# Mutating a nanobody against a bacterial acyl-CoA thioesterase

The starting design is a nanobody that sits across a helix, a patch of strands and a loop of its target, a promiscuous bacterial acyl-CoA thioesterase. All structures and binding effects here are computed, not measured.

Target sequence: MTKEQVNKKAMSESKSIKTSQVYPQDTNHLHTMFGGILMANVDEIAAITAVKHAGNSVVTASTDSVDFLLPIKNGDILSYEAMVSYTGSSSMEICVQIIIEDVFEGERKLAALSFLTFVALDENGKPVRVPQVYPEDKVEKWFHETAPQRVARRKERRDESKNTIEYLSKIQHIEN

Starting nanobody: EVQLVESGGGLVQAGGSLRLSCVASGITVGLYLLAWYRQPPGNERDWVATILGSFISYADSVKGRFTVSRDNAKNTLYLQMNSLEPEDTATYYCWDNEDDIWGQGTLVTVSS

The two are predicted to dock like this:
Amino acid sequence: MTKEQVNKKAMSESKSIKTSQVYPQDTNHLHTMFGGILMANVDEIAAITAVKHAGNSVVTASTDSVDFLLPIKNGDILSYEAMVSYTGSSSMEICVQIIIEDVFEGERKLAALSFLTFVALDENGKPVRVPQVYPEDKVEKWFHETAPQRVARRKERRDESKNTIEYLSKIQHIEN
Amino acid sequence: EVQLVESGGGLVQAGGSLRLSCVASGITVGLYLLAWYRQPPGNERDWVATILGSFISYADSVKGRFTVSRDNAKNTLYLQMNSLEPEDTATYYCWDNEDDIWGQGTLVTVSS
């Protein structure tokens, strides 16, 4: 009988960073970045981070939250910084910080924050176990140690969604 | 608290069909990754199928014969099994990935 070995990875091993500049075609008439473009970039780097951690294909289980903290304007330089903050058996929580970098003043401002959940699958679509993560610096520790609270909150949100889905099925005759 | 209750197992002759149900409570079918597994007598559990939202996948051994579906109003996951063979004999389980919770299982016996 073979014992299952515990596999662990430092959160730093799968961290991913993407930098970009905001161009006019990415913005609305108020010269602020379209939320949809931001969210597409977030999902992309989160997926890359999840793949790096799992060593397998992944699927997005949910976009759990996106908080828009500062306007992102034409000409801004963005850094998308993603890390695995928590793991279940086959699931991974990805934290993505979206940072406006003022390279001339040397300032960094948190413009948005997002949490996403991915699930690792093998090539046939079978769920596979992922390594556990462990933090090594203060920021990693904060996200890792606060993750159980976020897990509990997103479970509550999903349970509430059930109520809405049931209501809509009844009232609007929407099949699901 | 999450609970998964399988039903619909029984004795069927080779070539026959059965539909298994997994009634969930404490989670919403369709918003969580759920899977069907089976455990043949004297063997380990084998993966059968995965469902998450619109994503569905099957083990090679059951592709084309088994179909996963769900009824969100009843919070129920189904496994439609067609063209059953004696090698499909097993206890079938549904599994909740998020909570790592298993149902009690339902026995399917396929006789020649």

Residues are numbered sequentially along each chain, without an antibody numbering scheme. Mutations are always in the binder.

In CDR1, the binder's T28, L31 and Y32 lie against the target helix bearing R158 and K162, while L33 and CDR2's L52 rest on target strand residues V119 and A61, respectively. The binder's W47, T50, S57 and W95 gather around the target's N124–P127 loop, and its D99 forms a salt bridge with target K155.

## Round 1: I27S, T28P and Y32W

Problem: How do I27S, T28P and Y32W, all in CDR1, affect the starting design?

Solution: Together they are expected to help, and all are kept. Position 27 gives up a faint contact with target D159, and P28 lies against target K155 and E156 instead of K162. W32 retains the contact with target R158, and its larger ring also reaches A61, hydrogen bonding to its backbone. The gain cannot be assigned to any one mutation.

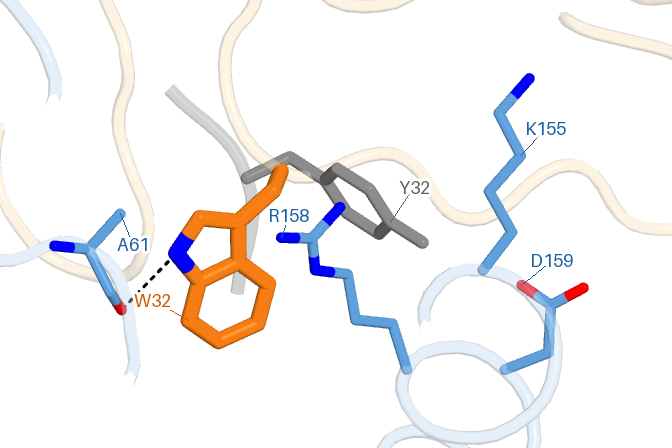
Y32W is shown with the old side chain gray, the new one orange, and target A61, K155, R158 and D159 blue. These views use one predicted model apiece and draw its polar contacts as dashes; a bond that most other predictions lack is treated as absent in the text.

## Round 2: L33V, A35L and D100I

Problem: What do L33V and A35L in CDR1 do alongside D100I in CDR3?

Solution: This variant ranks far lower than the best design so far and is dropped. The shorter V33 no longer reaches target V119, and I100 leaves target S89. L35 meets target P127, but binder W95 loses its place there, suggesting that the added bulk displaces an existing contact.

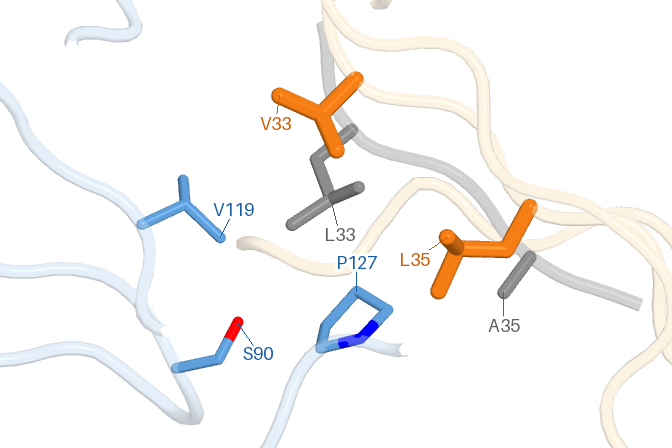
L33V and A35L appear with target S90, V119 and P127.

## Round 3: F55L

Problem: How does the design respond to F55L in CDR2?

Solution: It is expected to be a stronger binder, so L55 is carried forward. F55 rested on target L121 and G125, whereas leucine only grazes L121. Binder N97 gains a backbone hydrogen bond to target S89, but S57 and E98 lose their bonds to target G125 and R158. These contacts do not clearly explain the gain.

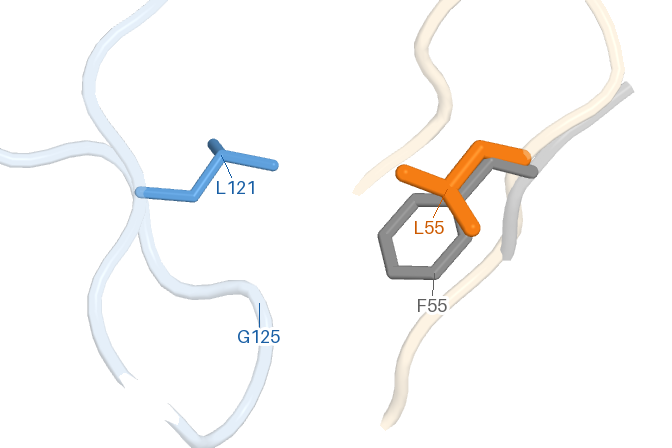
F55L appears with target L121 and G125.

## Round 4: S27I and W32Y

Problem: What happens when S27I and W32Y restore two starting residues in CDR1?

Solution: The pair underperforms in silico and is discarded. I27 brushes target D159, while Y32 keeps target R158 but misses A61. The pose shifts, taking binder P28 off target K155 and E156 and breaking the bond from binder V29's backbone to D159. The proline's placement seems to depend on its neighbors.

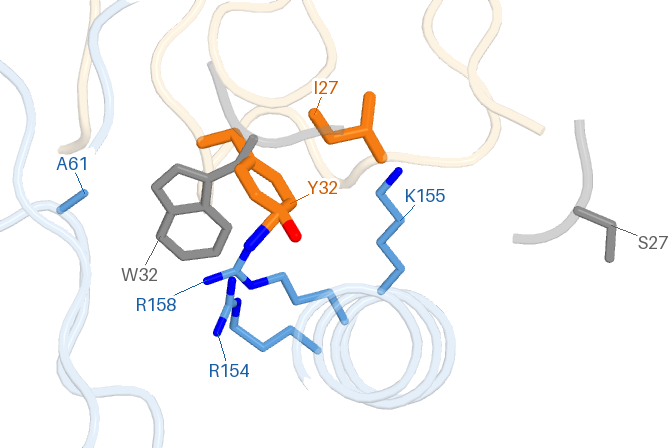
W32Y and S27I appear with target A61, R154, K155 and R158.

## Round 5: N97H

Problem: What does N97H do in CDR3?

Solution: It is expected to hurt, so N97 stays. Asparagine hydrogen bonds along the target's S89, S90 and S91. Histidine still bonds to S89 and S90 and touches P127, but loses S91, while binder V29 and G30 release target D159. The ring may fit this run of serines less neatly than a compact amide.

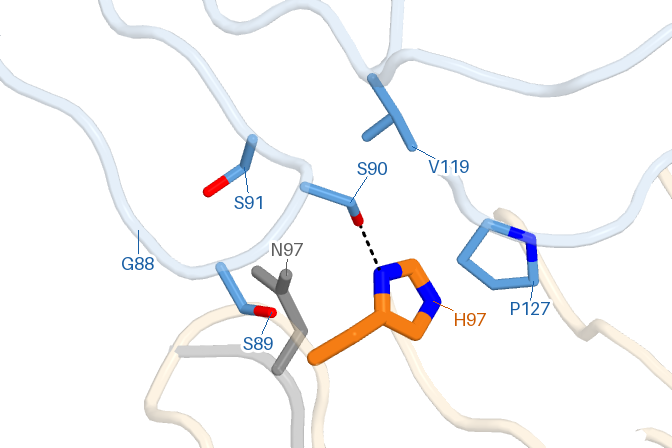
N97H appears with target S89, S90, S91 and P127.

## Round 6: L52S

Problem: How does L52S in CDR2 compare with the best design so far?

Solution: It ranks lower and is not kept. L52 sits on target V119, whereas serine finds no lasting partner, and binder N97 also loses its bond to target S91. A small polar side chain probably leaves this hydrophobic strand surface poorly covered.

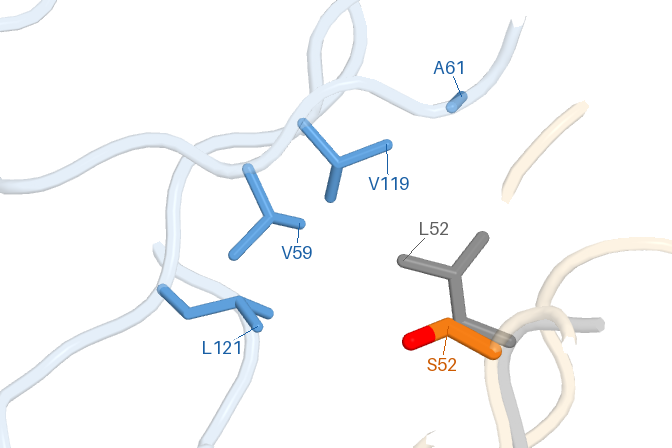
L52S appears with target V59, A61, V119 and L121.

## Round 7: D100Y

Problem: What follows from D100Y in CDR3?

Solution: The variant is expected to be a weaker binder, and D100 remains. Aspartate forms a salt bridge with target R129. Tyrosine instead bonds to target T87 and G88 and lies against G88 and S89. Those additions apparently cannot offset the lost charge pair and a looser CDR1, where V29 releases target D159.

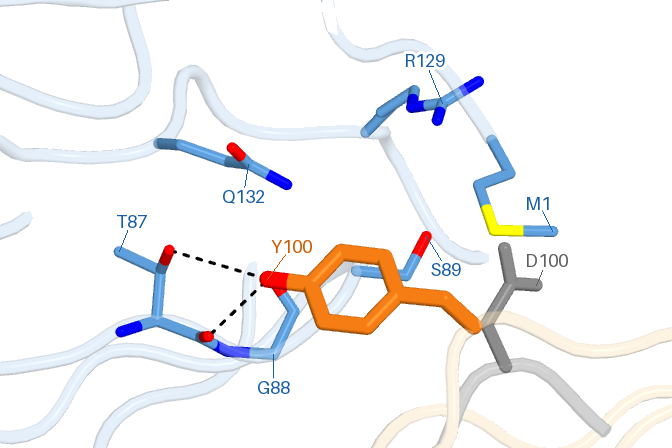
D100Y appears with target T87, G88, S89 and R129.

## Round 8: E98Y

Problem: How does the design fare with E98Y in CDR3?

Solution: E98Y underperforms in silico and is set aside. Like glutamate, tyrosine touches target V151 and K155, and it adds contact with R158 and a hydrogen bond to R154. However, binder V29 and G30 lose their bonds to target D159. The ring may unsettle CDR1, and it removes a negative charge beside several basic target residues.

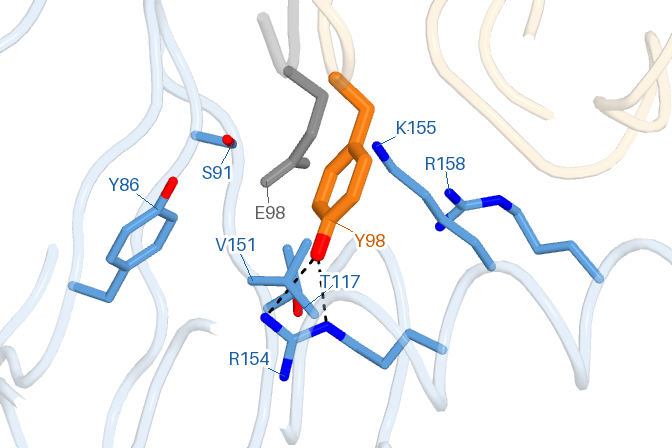
E98Y appears with target V151, R154, K155 and R158.

## Round 9: G30M, L55F and N97V

Problem: What comes of G30M, L55F and N97V, one in each CDR?

Solution: The combination ranks lower and is dropped. M30 loses glycine's backbone bond to target D159, and F55 only skims target L121 and G125. V97 touches target P127 but, with no polar side chain, gives up the bonding to S89–S91. Either lost anchor could contribute.

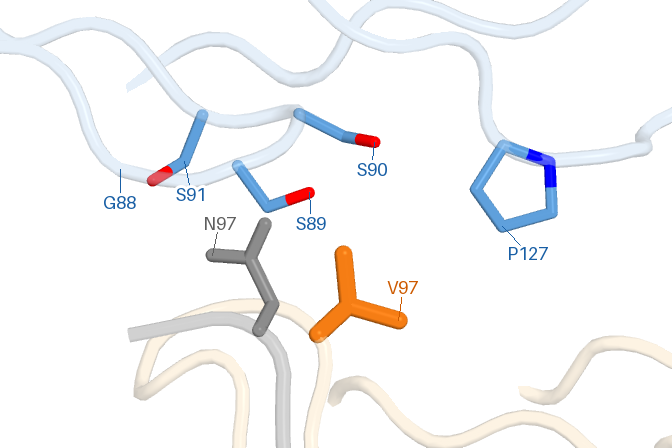
N97V appears with target S89, S90, S91 and P127.

## Round 10: G30M, L31F and L52F

Problem: How do G30M and L31F in CDR1 combine with L52F in CDR2?

Solution: They are expected to hurt, and none is retained. M30 trades the bond to target D159 for contact with I165. F31 spreads over target R158, S161, K162 and I165, where leucine had no stable contact, and F52 moves from target V119 to V59 and A61. The extra packing seems not to repay CDR1's lost hold on K155, E156 and D159.

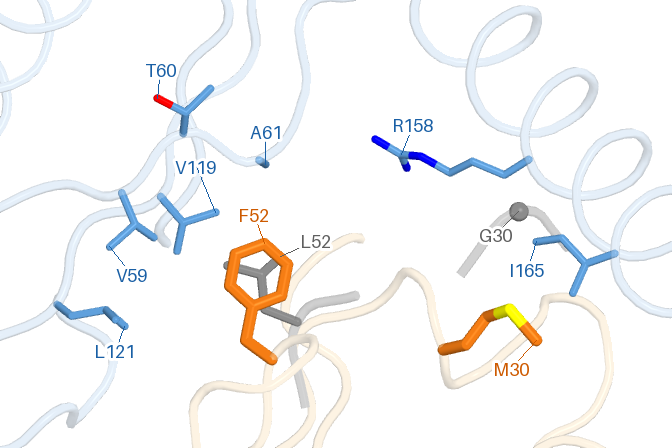
L52F and G30M appear with target V59, A61, V119, R158 and I165.

## Round 11: T50R, L52N and D100N

Problem: What is the effect of T50R and L52N in CDR2 with D100N in CDR3?

Solution: This design ranks far lower and is discarded. The model cannot place it reliably, so its contacts are unknown. Previously, T50 bonded to target G125's backbone and touched P127, L52 covered V119, and D100 paired with R129. Disturbing all these anchors at once may be too much.

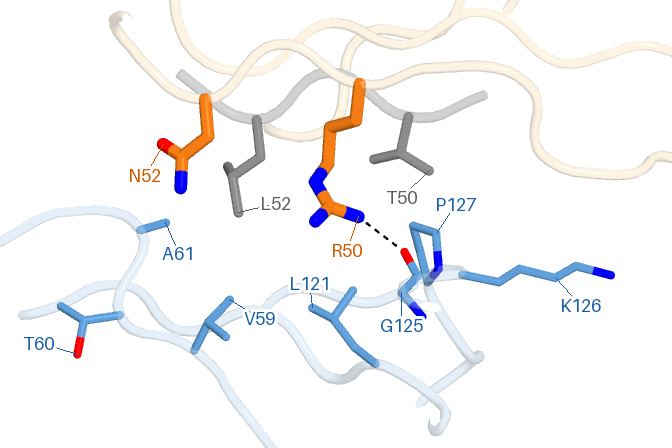
T50R and L52N appear with target A61, L121, G125 and P127.

## Round 12: G30D, L31V and W95F

Problem: Where do G30D and L31V in CDR1, plus W95F in CDR3, leave the design?

Solution: A weaker binder is expected, so the best design so far stands. D30 gains a salt bridge with target R158, but it and binder V29 lose their backbone bonds to D159. V31, like leucine, has no steady partner. The smaller F95 keeps target S89 but loses P127. The new charge pair apparently does not cover these losses.

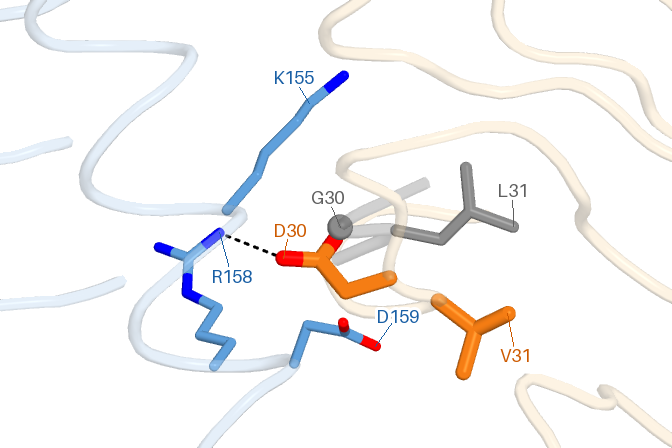
G30D and L31V appear with target K155, R158 and D159.

## Round 13: G30M and W32Y

Problem: How do G30M and W32Y act together in CDR1?

Solution: They underperform in silico and are left behind. M30 reaches target I165, and Y32 holds target R158 but not A61. Binder positions 29 and 30 both lose their backbone bonds to target D159, which may matter more than the methionine's new contact.

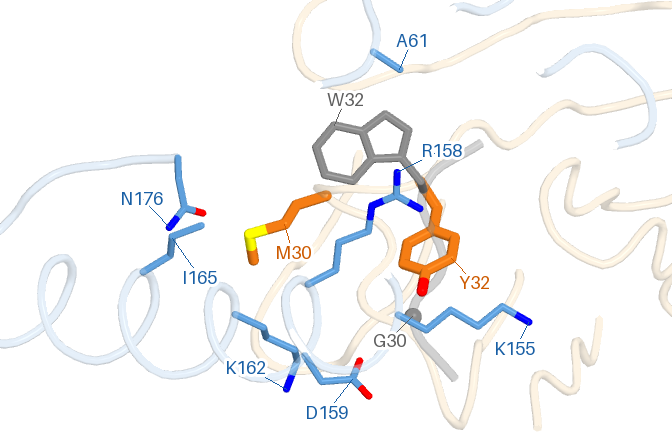
W32Y and G30M appear with target A61, R158, D159 and I165.

## Round 14: L31F

Problem: What does L31F in CDR1 do by itself?

Solution: It ranks about the same, and L31 stays. Neither side chain makes steady contact with the target. The phenylalanine packing in round 10 therefore probably depended on the accompanying mutations.

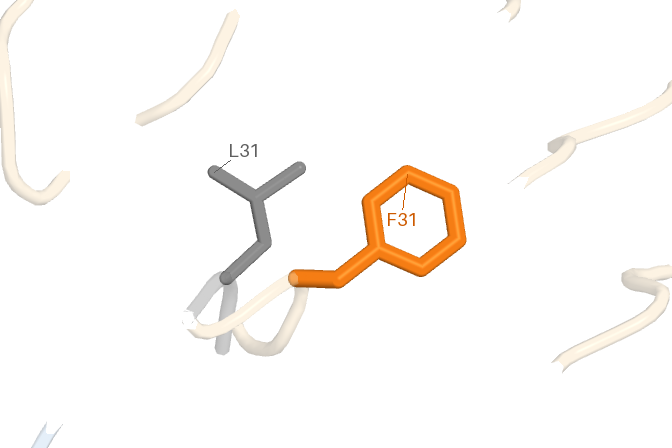
L31F is shown with no target residue close enough to draw.

## Round 15: W32L and N97D

Problem: What results from pairing W32L in CDR1 with N97D in CDR3?

Solution: The pair outperforms the best design so far in silico and replaces it. L32 keeps target R158 but gives up A61. D97 preserves the backbone pairing with target S89 and bonds to both the backbones and side chains of S90 and S91. Binder E98 exchanges its packing for a salt bridge with target R158. A carboxylate suits these hydrogen bond donors, although neither mutation is tested alone.

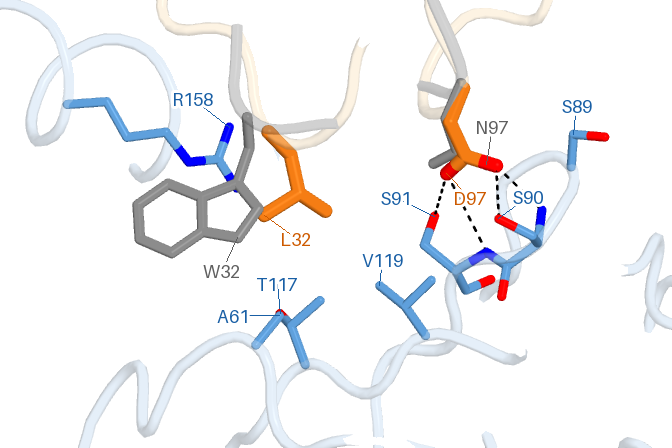
N97D and W32L appear with target A61, S89, S90, S91 and R158.

## Round 16: G30Y

Problem: How does G30Y in CDR1 affect the design?

Solution: It is expected to hurt, and glycine is retained. G30's backbone bonds to target R158 and D159, whereas tyrosine lies against R158 and K162, and binder V29 also loses D159. With no side chain, glycine probably allows the close approach or backbone shape these bonds need.

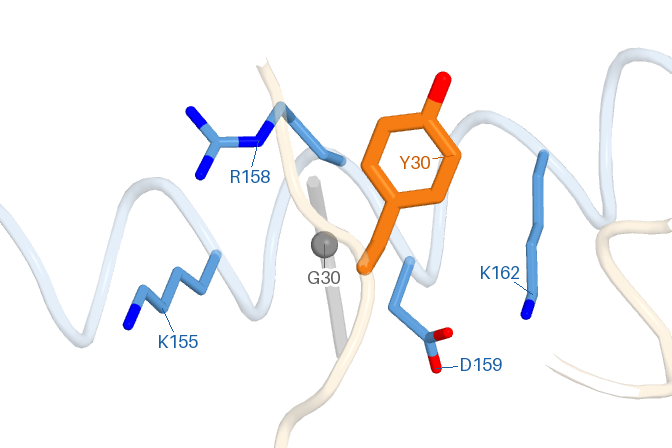
G30Y appears with target K155, R158, D159 and K162.

## Round 17: D97Y

Problem: What happens with D97Y in CDR3?

Solution: A much weaker binder is expected, so D97 stays. Tyrosine touches target S90, V119 and P127 and pairs with S90 through its backbone, but aspartate's side-chain bonds vanish. The pose shifts, and binder V29 releases target D159. The ring seems too bulky for the serine site.

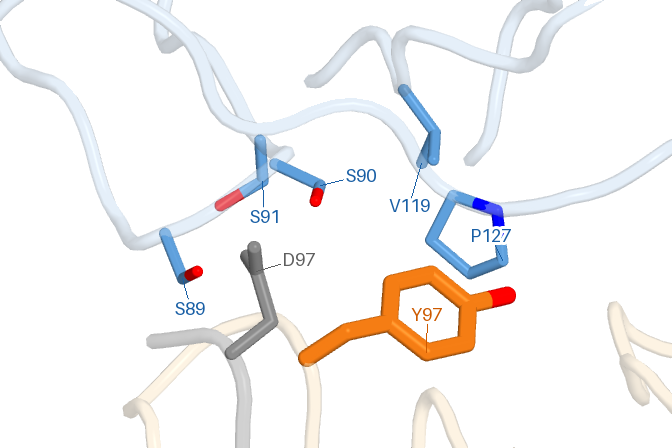
D97Y appears with target S89, S90, S91, V119 and P127.

## Round 18: G30I and L32F

Problem: How do G30I and L32F in CDR1 fare?

Solution: The pair ranks lower and is not adopted. F32 adds target A61 and T117 to leucine's contact with R158. I30, however, loses the backbone bonds to R158 and D159, and binder V29 lets go as well. This resembles the other glycine replacements, so F32 itself may not be responsible.

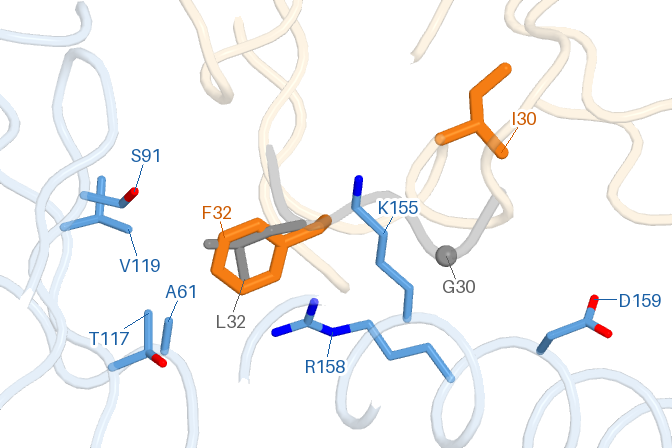
L32F and G30I appear with target A61, T117, R158 and D159.

## The final design

The best design overall comes from round 15 and carries I27S, T28P, Y32L, F55L and N97D. It ranks far higher than the start, and its interface is predicted with confidence.

Final nanobody: EVQLVESGGGLVQAGGSLRLSCVASGSPVGLLLLAWYRQPPGNERDWVATILGSLISYADSVKGRFTVSRDNAKNTLYLQMNSLEPEDTATYYCWDDEDDIWGQGTLVTVSS

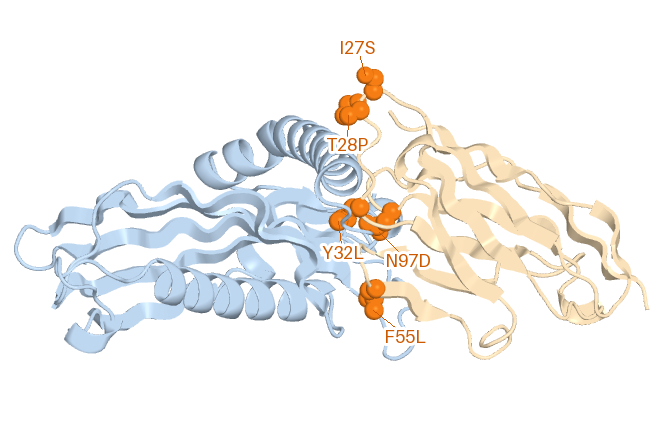
The final complex shows the target in pale blue, the binder in pale orange and the side chains changed from the start as orange spheres.

## What this target wants from a binder

Along the target helix, the predictions favor a close-fitting CDR1, with P28 against target K155 and E156, L32 against R158, and the backbones of V29 and G30 bonded to D159. Every variant replacing G30 ranks lower, while position 31 accepts leucine or phenylalanine.

In CDR3, they favor acidic side chains. The compact D97 bonds to the target's S89–S91, while E98, D99 and D100 pair with target R158, K155 and R129, respectively.

Over the target strands, they favor hydrophobic L33 and L52 on V119, with leucine preferred to phenylalanine at nearby binder position 55. The binder's W47, T50 and W95 hold the target loop around G125 and P127.

The changes to avoid, by these predictions, are a side chain at binder position 30, a small polar residue at 52, and tyrosine at 97, 98 or 100. Added packing repeatedly fails to pay when it costs the backbone bonds to target D159.